Substitutions in a minibinder against a Streptomyces SseB N-terminal domain-containing protein

The starting design was a 68-residue minibinder that lay against its target, an SseB protein N-terminal domain-containing protein from Streptomyces, through two helices and the loop and short strand between them. All structures and effects on binding described here were computed predictions, and none was measured.

Target sequence: MGELARREAANDGAQWVAAAHTDPEQVWREWNQPLAVALVPAGREWDAVAMPYARWQAVEWDMGSGAWINTPVLADETTGQVYLFVPVGTAKNWSEPGTTALGEGSWLVVSKPGGRFRRAVGAWIQPPGLMTRLTDPDQLRASLRHTADCQEDSQ

Starting design: MTPEEAQRRFDEMYEAGANLAIPAALSNERLAKLYGMMIALQAFAESTDSDELERLGRRFDRLFDELR

A model of the two together, with the target as the first chain:
Amino acid sequence: MGELARREAANDGAQWVAAAHTDPEQVWREWNQPLAVALVPAGREWDAVAMPYARWQAVEWDMGSGAWINTPVLADETTGQVYLFVPVGTAKNWSEPGTTALGEGSWLVVSKPGGRFRRAVGAWIQPPGLMTRLTDPDQLRASLRHTADCQEDSQ
Amino acid sequence: MTPEEAQRRFDEMYEAGANLAIPAALSNERLAKLYGMMIALQAFAESTDSDELERLGRRFDRLFDELR
């Protein structure tokens, strides 16, 4: 029981990611290939909101630690973007300056949560897990608006 | 291609792919190229046929150059 439970807990985050795909087994196969990244679609189980790392730091601080408990956060070091995971439908009406919303028709390149990767585009700052929650889009939008003026003035 | 040559070729392609700077969000066109490159590398690792290895290596290089 202890060994099996540990294996299941280690895989819960990867299962959350794979569930976004219509064929989750393909996601697992992609992570098992030499380059070890997977291609997952937005718009089915979640939408994504992308913003520069500095922008995310501001909203992360503003929203407080409680808002980020169990919310996945994906980093793309090559473009300096952070991706937050929000409810499906968020991208349809999203218009916040300096951010990009990704819904149906968009795809993410992601490393396996909890895995060891040589270099991964789409590396997890905060990986998903058993108790994963999506980021609240109304709170995010409010925080982006609140911090936009503060960002320009001081930071 | 000798087995030794194939191993060196694989290592070179793997290093190139592992260090490739690709945005996490991709257009459909770039997505298909990345997928094709990943498959070519995997097929190269699984093959023992010299003609196939040469073809897969060229395919990997072409896709890598287009993504870079």

Binder Phe10 and Tyr14 in the first helix, with Leu41 and Gln42 in the second, gathered around the target loop formed by Gln33, Pro34 and Leu35. The binder's own loop ran past target Thr78 and Thr79 and was fastened at Ala24, whose backbone hydrogen-bonded to target Asp76 and Val109. The strand and the early turns of the second helix covered a largely hydrophobic surface made of target Leu39, Tyr83, Trp107 and Val109. Each variant was compared with its parent, the best design up to that point.

1. Predicted binding by the I39D variant resembled that of the parent. Binder Ile39, in the second helix, had only grazed target Gln33, and the aspartate made no persistent contact. Binder Tyr35 gained packing and a hydrogen bond with target Glu30, to no evident benefit. Position 39 appeared peripheral enough to accept either a hydrophobic or a charged side chain. The starting design remained the parent.

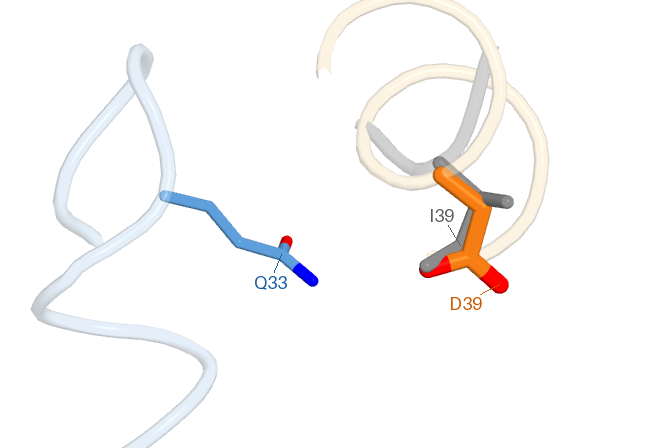
Close-up of I39D beside target Gln33, with the old side chain in gray, the new one in orange and the target in blue. These views use one predicted model apiece and draw its polar contacts as dashes; the text follows the consensus of the predictions, so the two can differ.

2. A24L rendered the binder less adherent to the target in the prediction. The leucine preserved both backbone hydrogen bonds of this loop position and its packing against target Asp76 and Tyr83, and it also reached target Leu74, Val109 and Val121. Touching more of the target was therefore no advantage, perhaps because a bulky side chain crowded a site where the two backbones approached closely. The substitution was dropped.

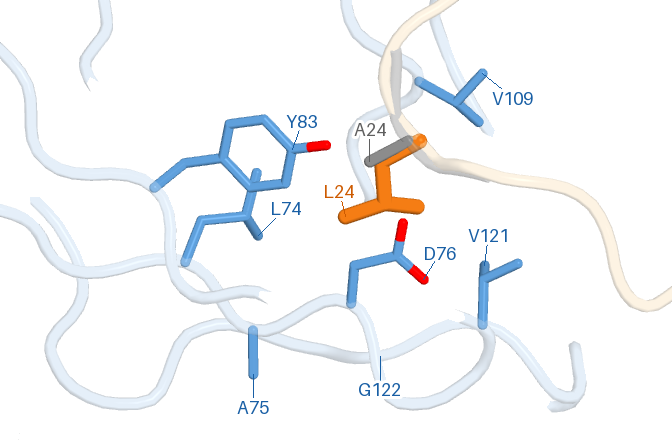
Close-up of A24L among target Leu74, Asp76, Tyr83, Val109 and Val121.

3. With A21P, computed binding improved greatly over the parent. Proline rested on target Thr78 just as alanine had. Binder Tyr35 gained packing against target Glu30, but it had done so in both earlier variants, so the contacts did not explain the gain. Proline restricts the backbone and may have steadied the binder loop in a shape suited to the target. This variant became the parent.

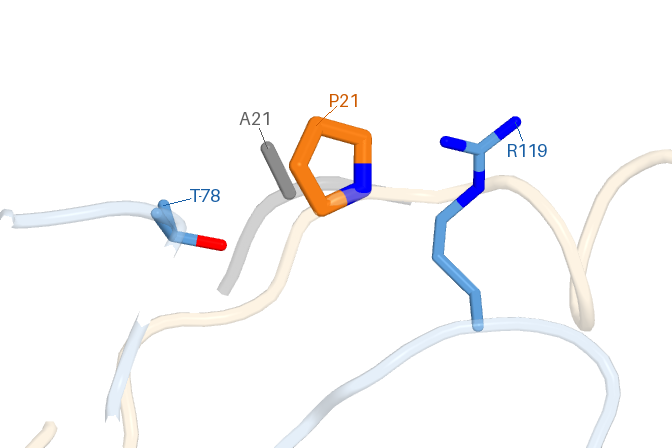
Close-up of A21P with target Thr78 and Arg119.

4. Between the parent and the F10A+A18G+A24L variant, the better predicted binder was the parent, by a wide margin. No reliable placement of the variant was obtained. In the parent's first helix, Phe10 had lain against target Pro34 and Ala18 against target Arg118. Losing the aromatic ring and introducing a helix-loosening glycine could both have added to the cost already seen for A24L, although their shares could not be separated. None was kept.

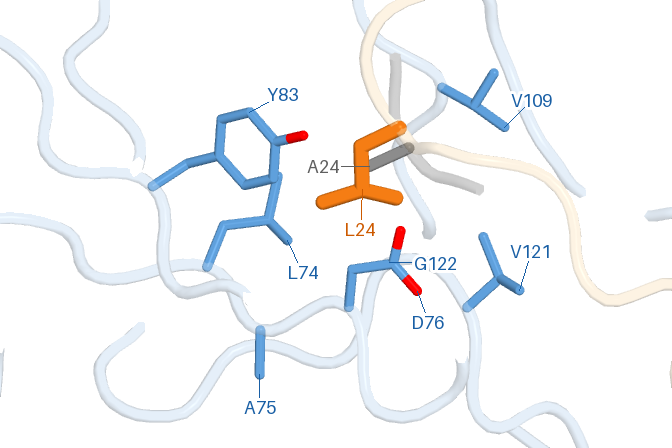
Close-up of A24L in variant 4, with target Leu74, Asp76, Tyr83, Val109 and Val121.

5. Q42R was expected to weaken the complex severely. Binder Gln42, in the second helix, had fitted against target Gln33 and Pro34, whereas the arginine variant could not be positioned with confidence. As the only substitution, it marked this site as sensitive, possibly because a longer, positively charged side chain could not be accommodated against the target loop. Gln42 was retained.

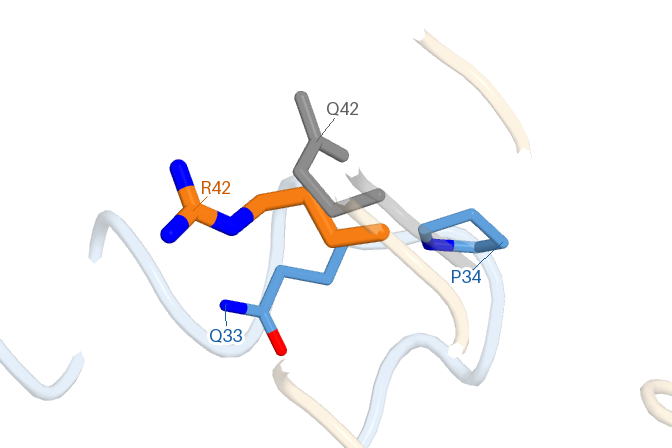
Close-up of Q42R with target Gln33 and Pro34.

6. The combination Y14I+G17A+A24S greatly impaired modelled binding and left the arrangement of the complex uncertain. In the first helix, binder Tyr14 had contacted target Pro34, Leu35 and Arg118, while Gly17 had brushed target Leu35. Isoleucine lacks the reach and polar group of tyrosine, and alanine may have taken up space beside the target loop. Neither effect could be distinguished from that of serine at the loop anchor, position 24. The parent was unchanged.

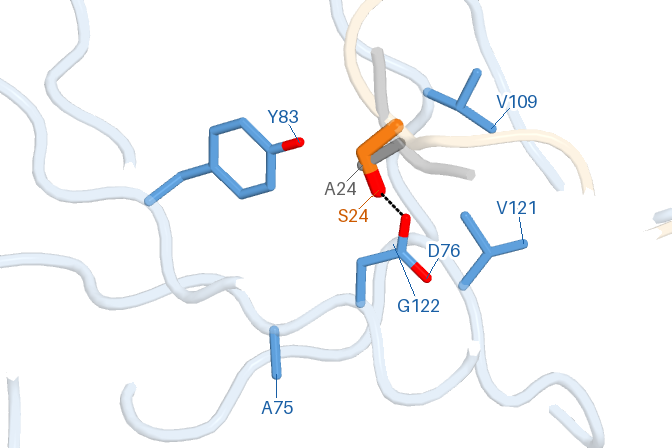
Close-up of A24S in variant 6, with target Asp76, Tyr83, Val109 and Gly122.

7. Predicted binding by the A25Y variant trailed far behind that of the parent. Ala25, in the binder strand, had touched target Tyr83, and the tyrosine extended this contact to target Leu102 and Ser106. Elsewhere, binder Tyr14 gained a hydrogen bond to the backbone of target Pro34 but lost its packing against Leu35. The large ring may have disturbed the seating of the binder more than its added contacts could repay. Alanine was kept.

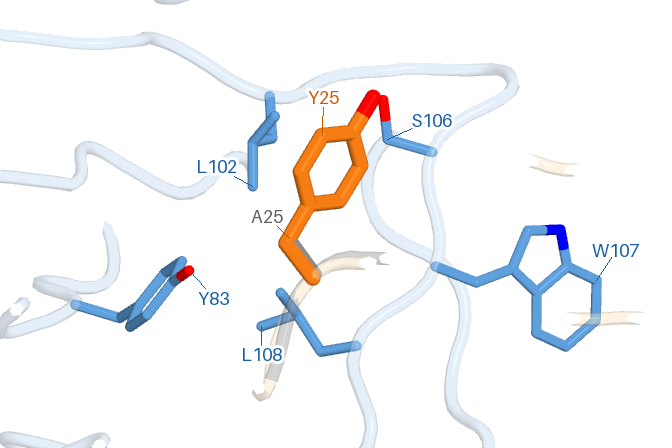
Close-up of A25Y with target Tyr83, Leu102, Ser106, Trp107 and Leu108.

8. Y14R+A18L+L26F made the binder's computed hold on the target much weaker, and no dependable binding mode emerged. In the parent, Tyr14 and Ala18 had both touched target Arg118, and Leu26 in the strand had rested on target Val109. Arginine at position 14 may have brought like charges together, while the other two substitutions added bulk at existing contacts. No single cause was isolated, and the variant was set aside.

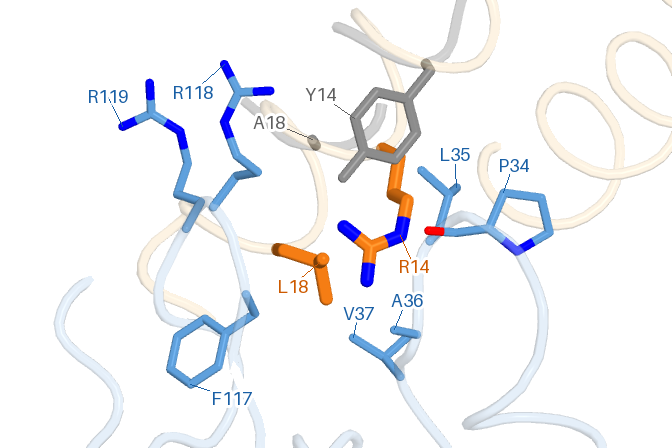
Close-up of Y14R and A18L, with the variant laid onto the parent's pose, near target Pro34, Leu35, Arg118 and Arg119.

9. With Y14H+L31A+I39D, predicted binding improved over the parent. Binder His14 stayed against target Pro34 and hydrogen-bonded to its backbone, giving up the tyrosine's contacts with Leu35 and Arg118. In the second helix, Ala31 still touched target Trp107, but positions 31 and 35 both lost contact with target Leu39. Binder Asn28 newly engaged target Gly105, through packing and a backbone-to-backbone hydrogen bond, and also hydrogen-bonded to Trp107. The smaller residue at 31 may have let this end of the helix settle closer. Binder Asp39 only skimmed target Gln33 and had been neutral alone, which pointed to the other two substitutions without separating them. All three were carried forward.

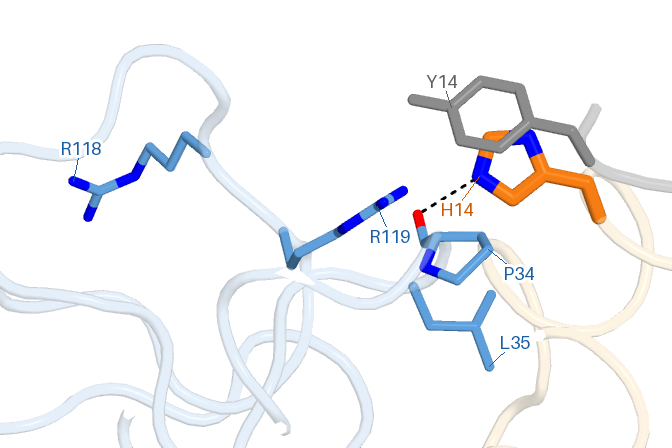
Close-up of Y14H with target Pro34, Leu35, Arg118 and Arg119.

10. Of the parent and the H14M+S27M+A31V variant, the prediction strongly favored the parent. The variant had no well-defined position on the target. A methionine side chain could not supply the hydrogen bond from binder His14 to target Pro34, and beta-branched valine suits a helix less well than alanine. Binder Ser27, in the strand, had lain at the fringe of target Gly105 and Trp107. Any of the three could have contributed, and none was kept.

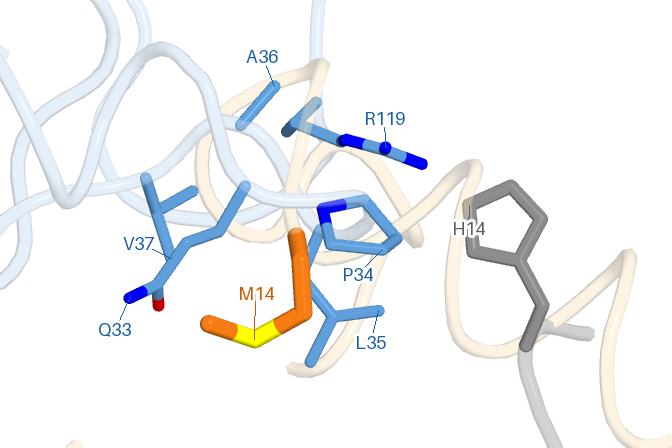
Close-up of H14M, with the variant laid onto the parent's pose, near target Gln33, Pro34, Leu35 and Arg119.

11. A25V+S27Y+N28Y was expected to destabilize the complex greatly, and it yielded no trustworthy bound structure. Binder Ala25 had packed against target Tyr83 and Leu102, Ser27 had lightly touched Gly105 and Trp107, and Asn28 had hydrogen-bonded to that same target pair. Enlarging all three side chains plausibly kept the strand and the start of the second helix from lying close to the target. The parent was retained.

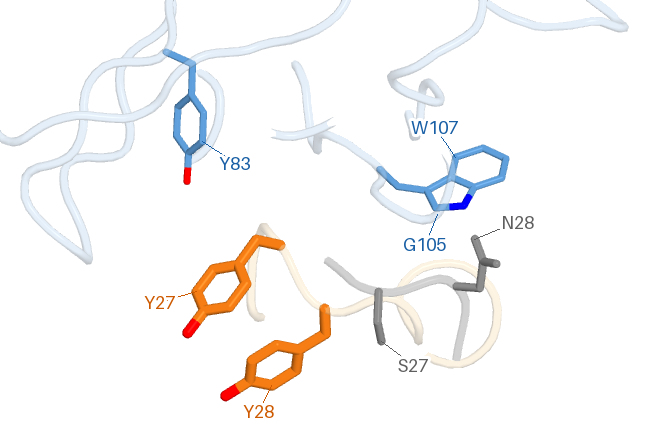
Close-up of S27Y and N28Y, with the variant laid onto the parent's pose, near target Tyr83, Gly105 and Trp107.

12. The combination P21Q+A24S+Y35R improved modelled binding. Binder Gln21 packed against target Thr78, which the proline had only grazed in this parent. Ser24 kept the alanine's contacts and added a hydrogen bond to the backbone of target Gly122, a polar contact gained with little extra bulk. Binder Tyr35 had leaned on target Gln26 and Glu30, whereas Arg35 formed a salt bridge with Glu30 and lay against Leu39, consistent with its charged tip and long aliphatic stem. Binder Asp39 also gained a hydrogen bond to target Gln33. Credit could not be divided, but Pro21 was evidently replaceable here, and Ser24 was tolerated despite its presence in variant 6. This variant became the parent.

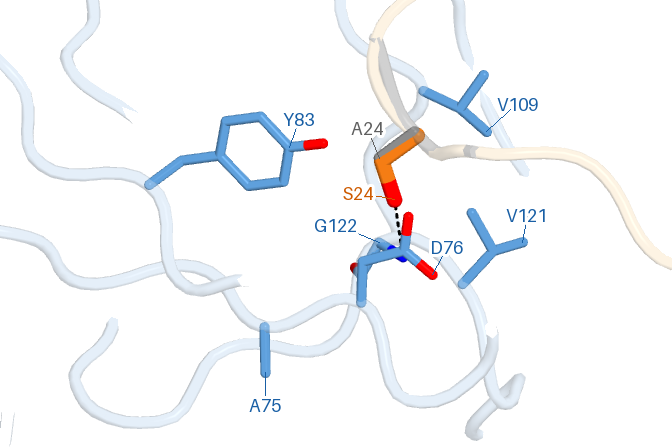
Close-up of A24S in variant 12, with target Asp76, Tyr83, Val109 and Gly122.

13. Predicted binding by the S24Y+L26F+L34V variant fell far short of that of the parent. Binder Tyr24 retained its backbone hydrogen bonds and added packing against target Ala75 and Val109, but lost the bond to Gly122. Binder Phe26 spread onto target Leu39 and Trp107, and Val34 touched Leu39 as the leucine had, while binder Ala31 lost that contact. The result was consistent with crowding at position 24, as inferred for A24L, though the other substitutions may have shared the cost. None was kept.

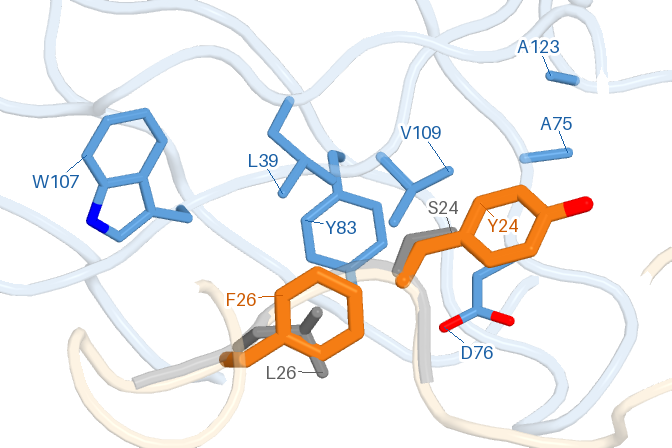
Close-up of S24Y and L26F with target Leu39, Asp76, Tyr83, Trp107 and Val109.

14. A25I+A31W+D39Q left the binder far less adherent in the prediction, with no credible docked arrangement. Binder Ala25 had faced target Tyr83, Ala31 had sat against target Leu39 and Trp107, and Asp39 had hydrogen-bonded to target Gln33. Since position 39 had earlier accepted two very different residues, the bulk added at the two alanines seemed the likelier cause. The parent was unchanged.

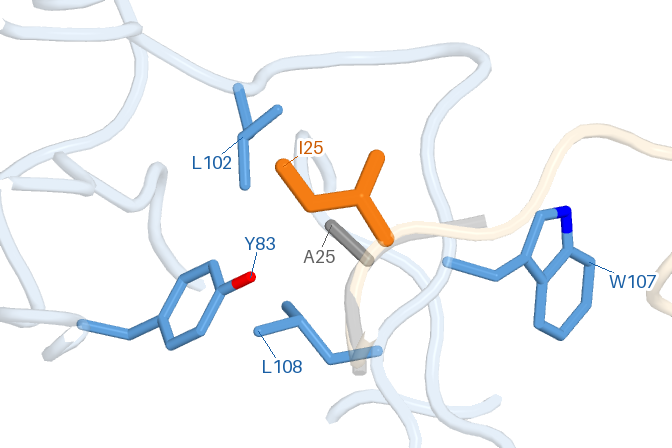
Close-up of A25I with target Tyr83, Leu102, Trp107 and Leu108.

15. With L26W+A31M+M38F, computed binding deteriorated sharply, and the binder's placement became unreliable. Binder Leu26 had packed against target Val109 and paired its backbone with Trp107, Ala31 had touched target Leu39 and Trp107, and Met38 had lain across target Glu30 and Val37. All three replacements were larger and hydrophobic, so together they may have overfilled an already close interface. They were not carried forward.

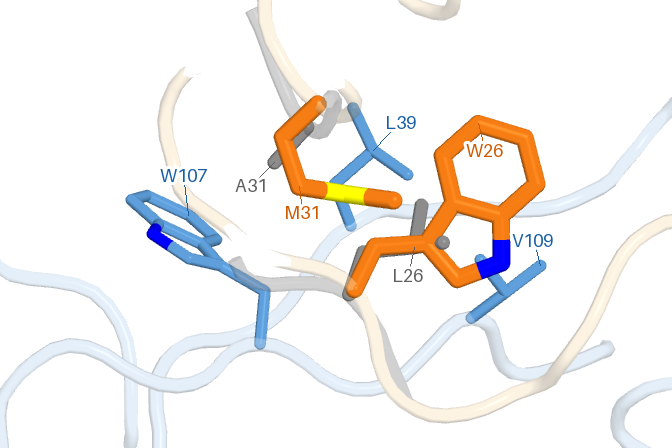
Close-up of L26W and A31M with target Leu39, Trp107 and Val109.

16. Between the parent and the A25W+N28Y+R35A variant, the parent was by far the better predicted binder. The variant shifted on the target, and none of its new residues made a stable contact. These positions thus lost the packing against target Tyr83, the hydrogen bonds to Gly105 and Trp107, and the salt bridge to Glu30. Added bulk and the missing charge probably both played a part, although neither was isolated. The parent was retained.

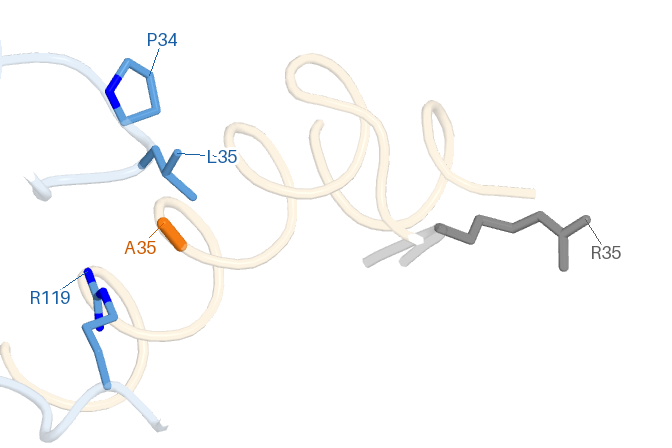
Close-up of R35A, with the parent binder laid onto the variant's pose, near target Pro34, Leu35 and Arg119.

The best design overall was variant 12, which differed from the start by Y14H+A21Q+A24S+L31A+Y35R+I39D. It was predicted to bind far better than the starting design, and its interface was modelled with confidence.

Final design: MTPEEAQRRFDEMHEAGANLQIPSALSNERAAKLRGMMDALQAFAESTDSDELERLGRRFDRLFDELR

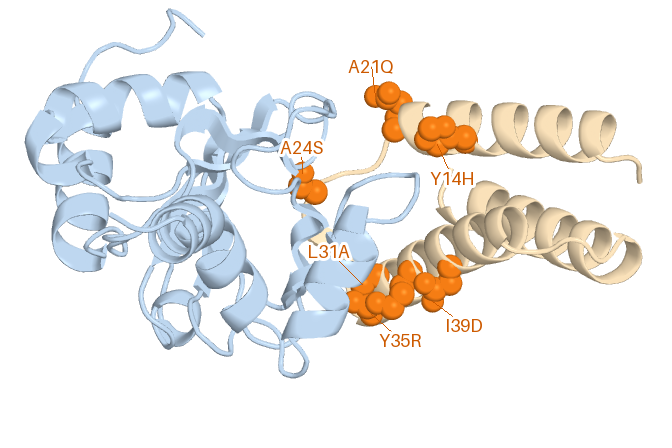
The whole final complex, with the target in pale blue, the binder in pale orange and the side chains that differ from the start as orange spheres.

Taken together, the predictions favored a binder whose loop and strand lay close enough to form backbone hydrogen bonds from positions 24, 26 and the adjoining 28 to target Asp76, Val109, Trp107 and Gly105. This went with serine or alanine at 24, alanine at 25 and 31, leucine at 26 and asparagine at 28. At position 21, beside target Thr78, proline was strongly preferred to alanine, and glutamine served in combination. In the second helix, the favored design placed Leu34 and Met38 on target Leu39 and Val37 and paired Arg35 with target Glu30. Around target Pro34, it kept Phe10, Leu41 and Gln42, with a hydrogen-bonding histidine at 14.

The clearest things to avoid, each predicted to be harmful on its own, were leucine at 24, tyrosine at 25 and arginine at 42. Aromatic residues at 26 or 28, and isoleucine, arginine or methionine at 14, were disfavored only in combinations, so the case against them was less certain. Across the series, the predictions favored close fit and well-placed polar groups over larger side chains that merely touched more of the target.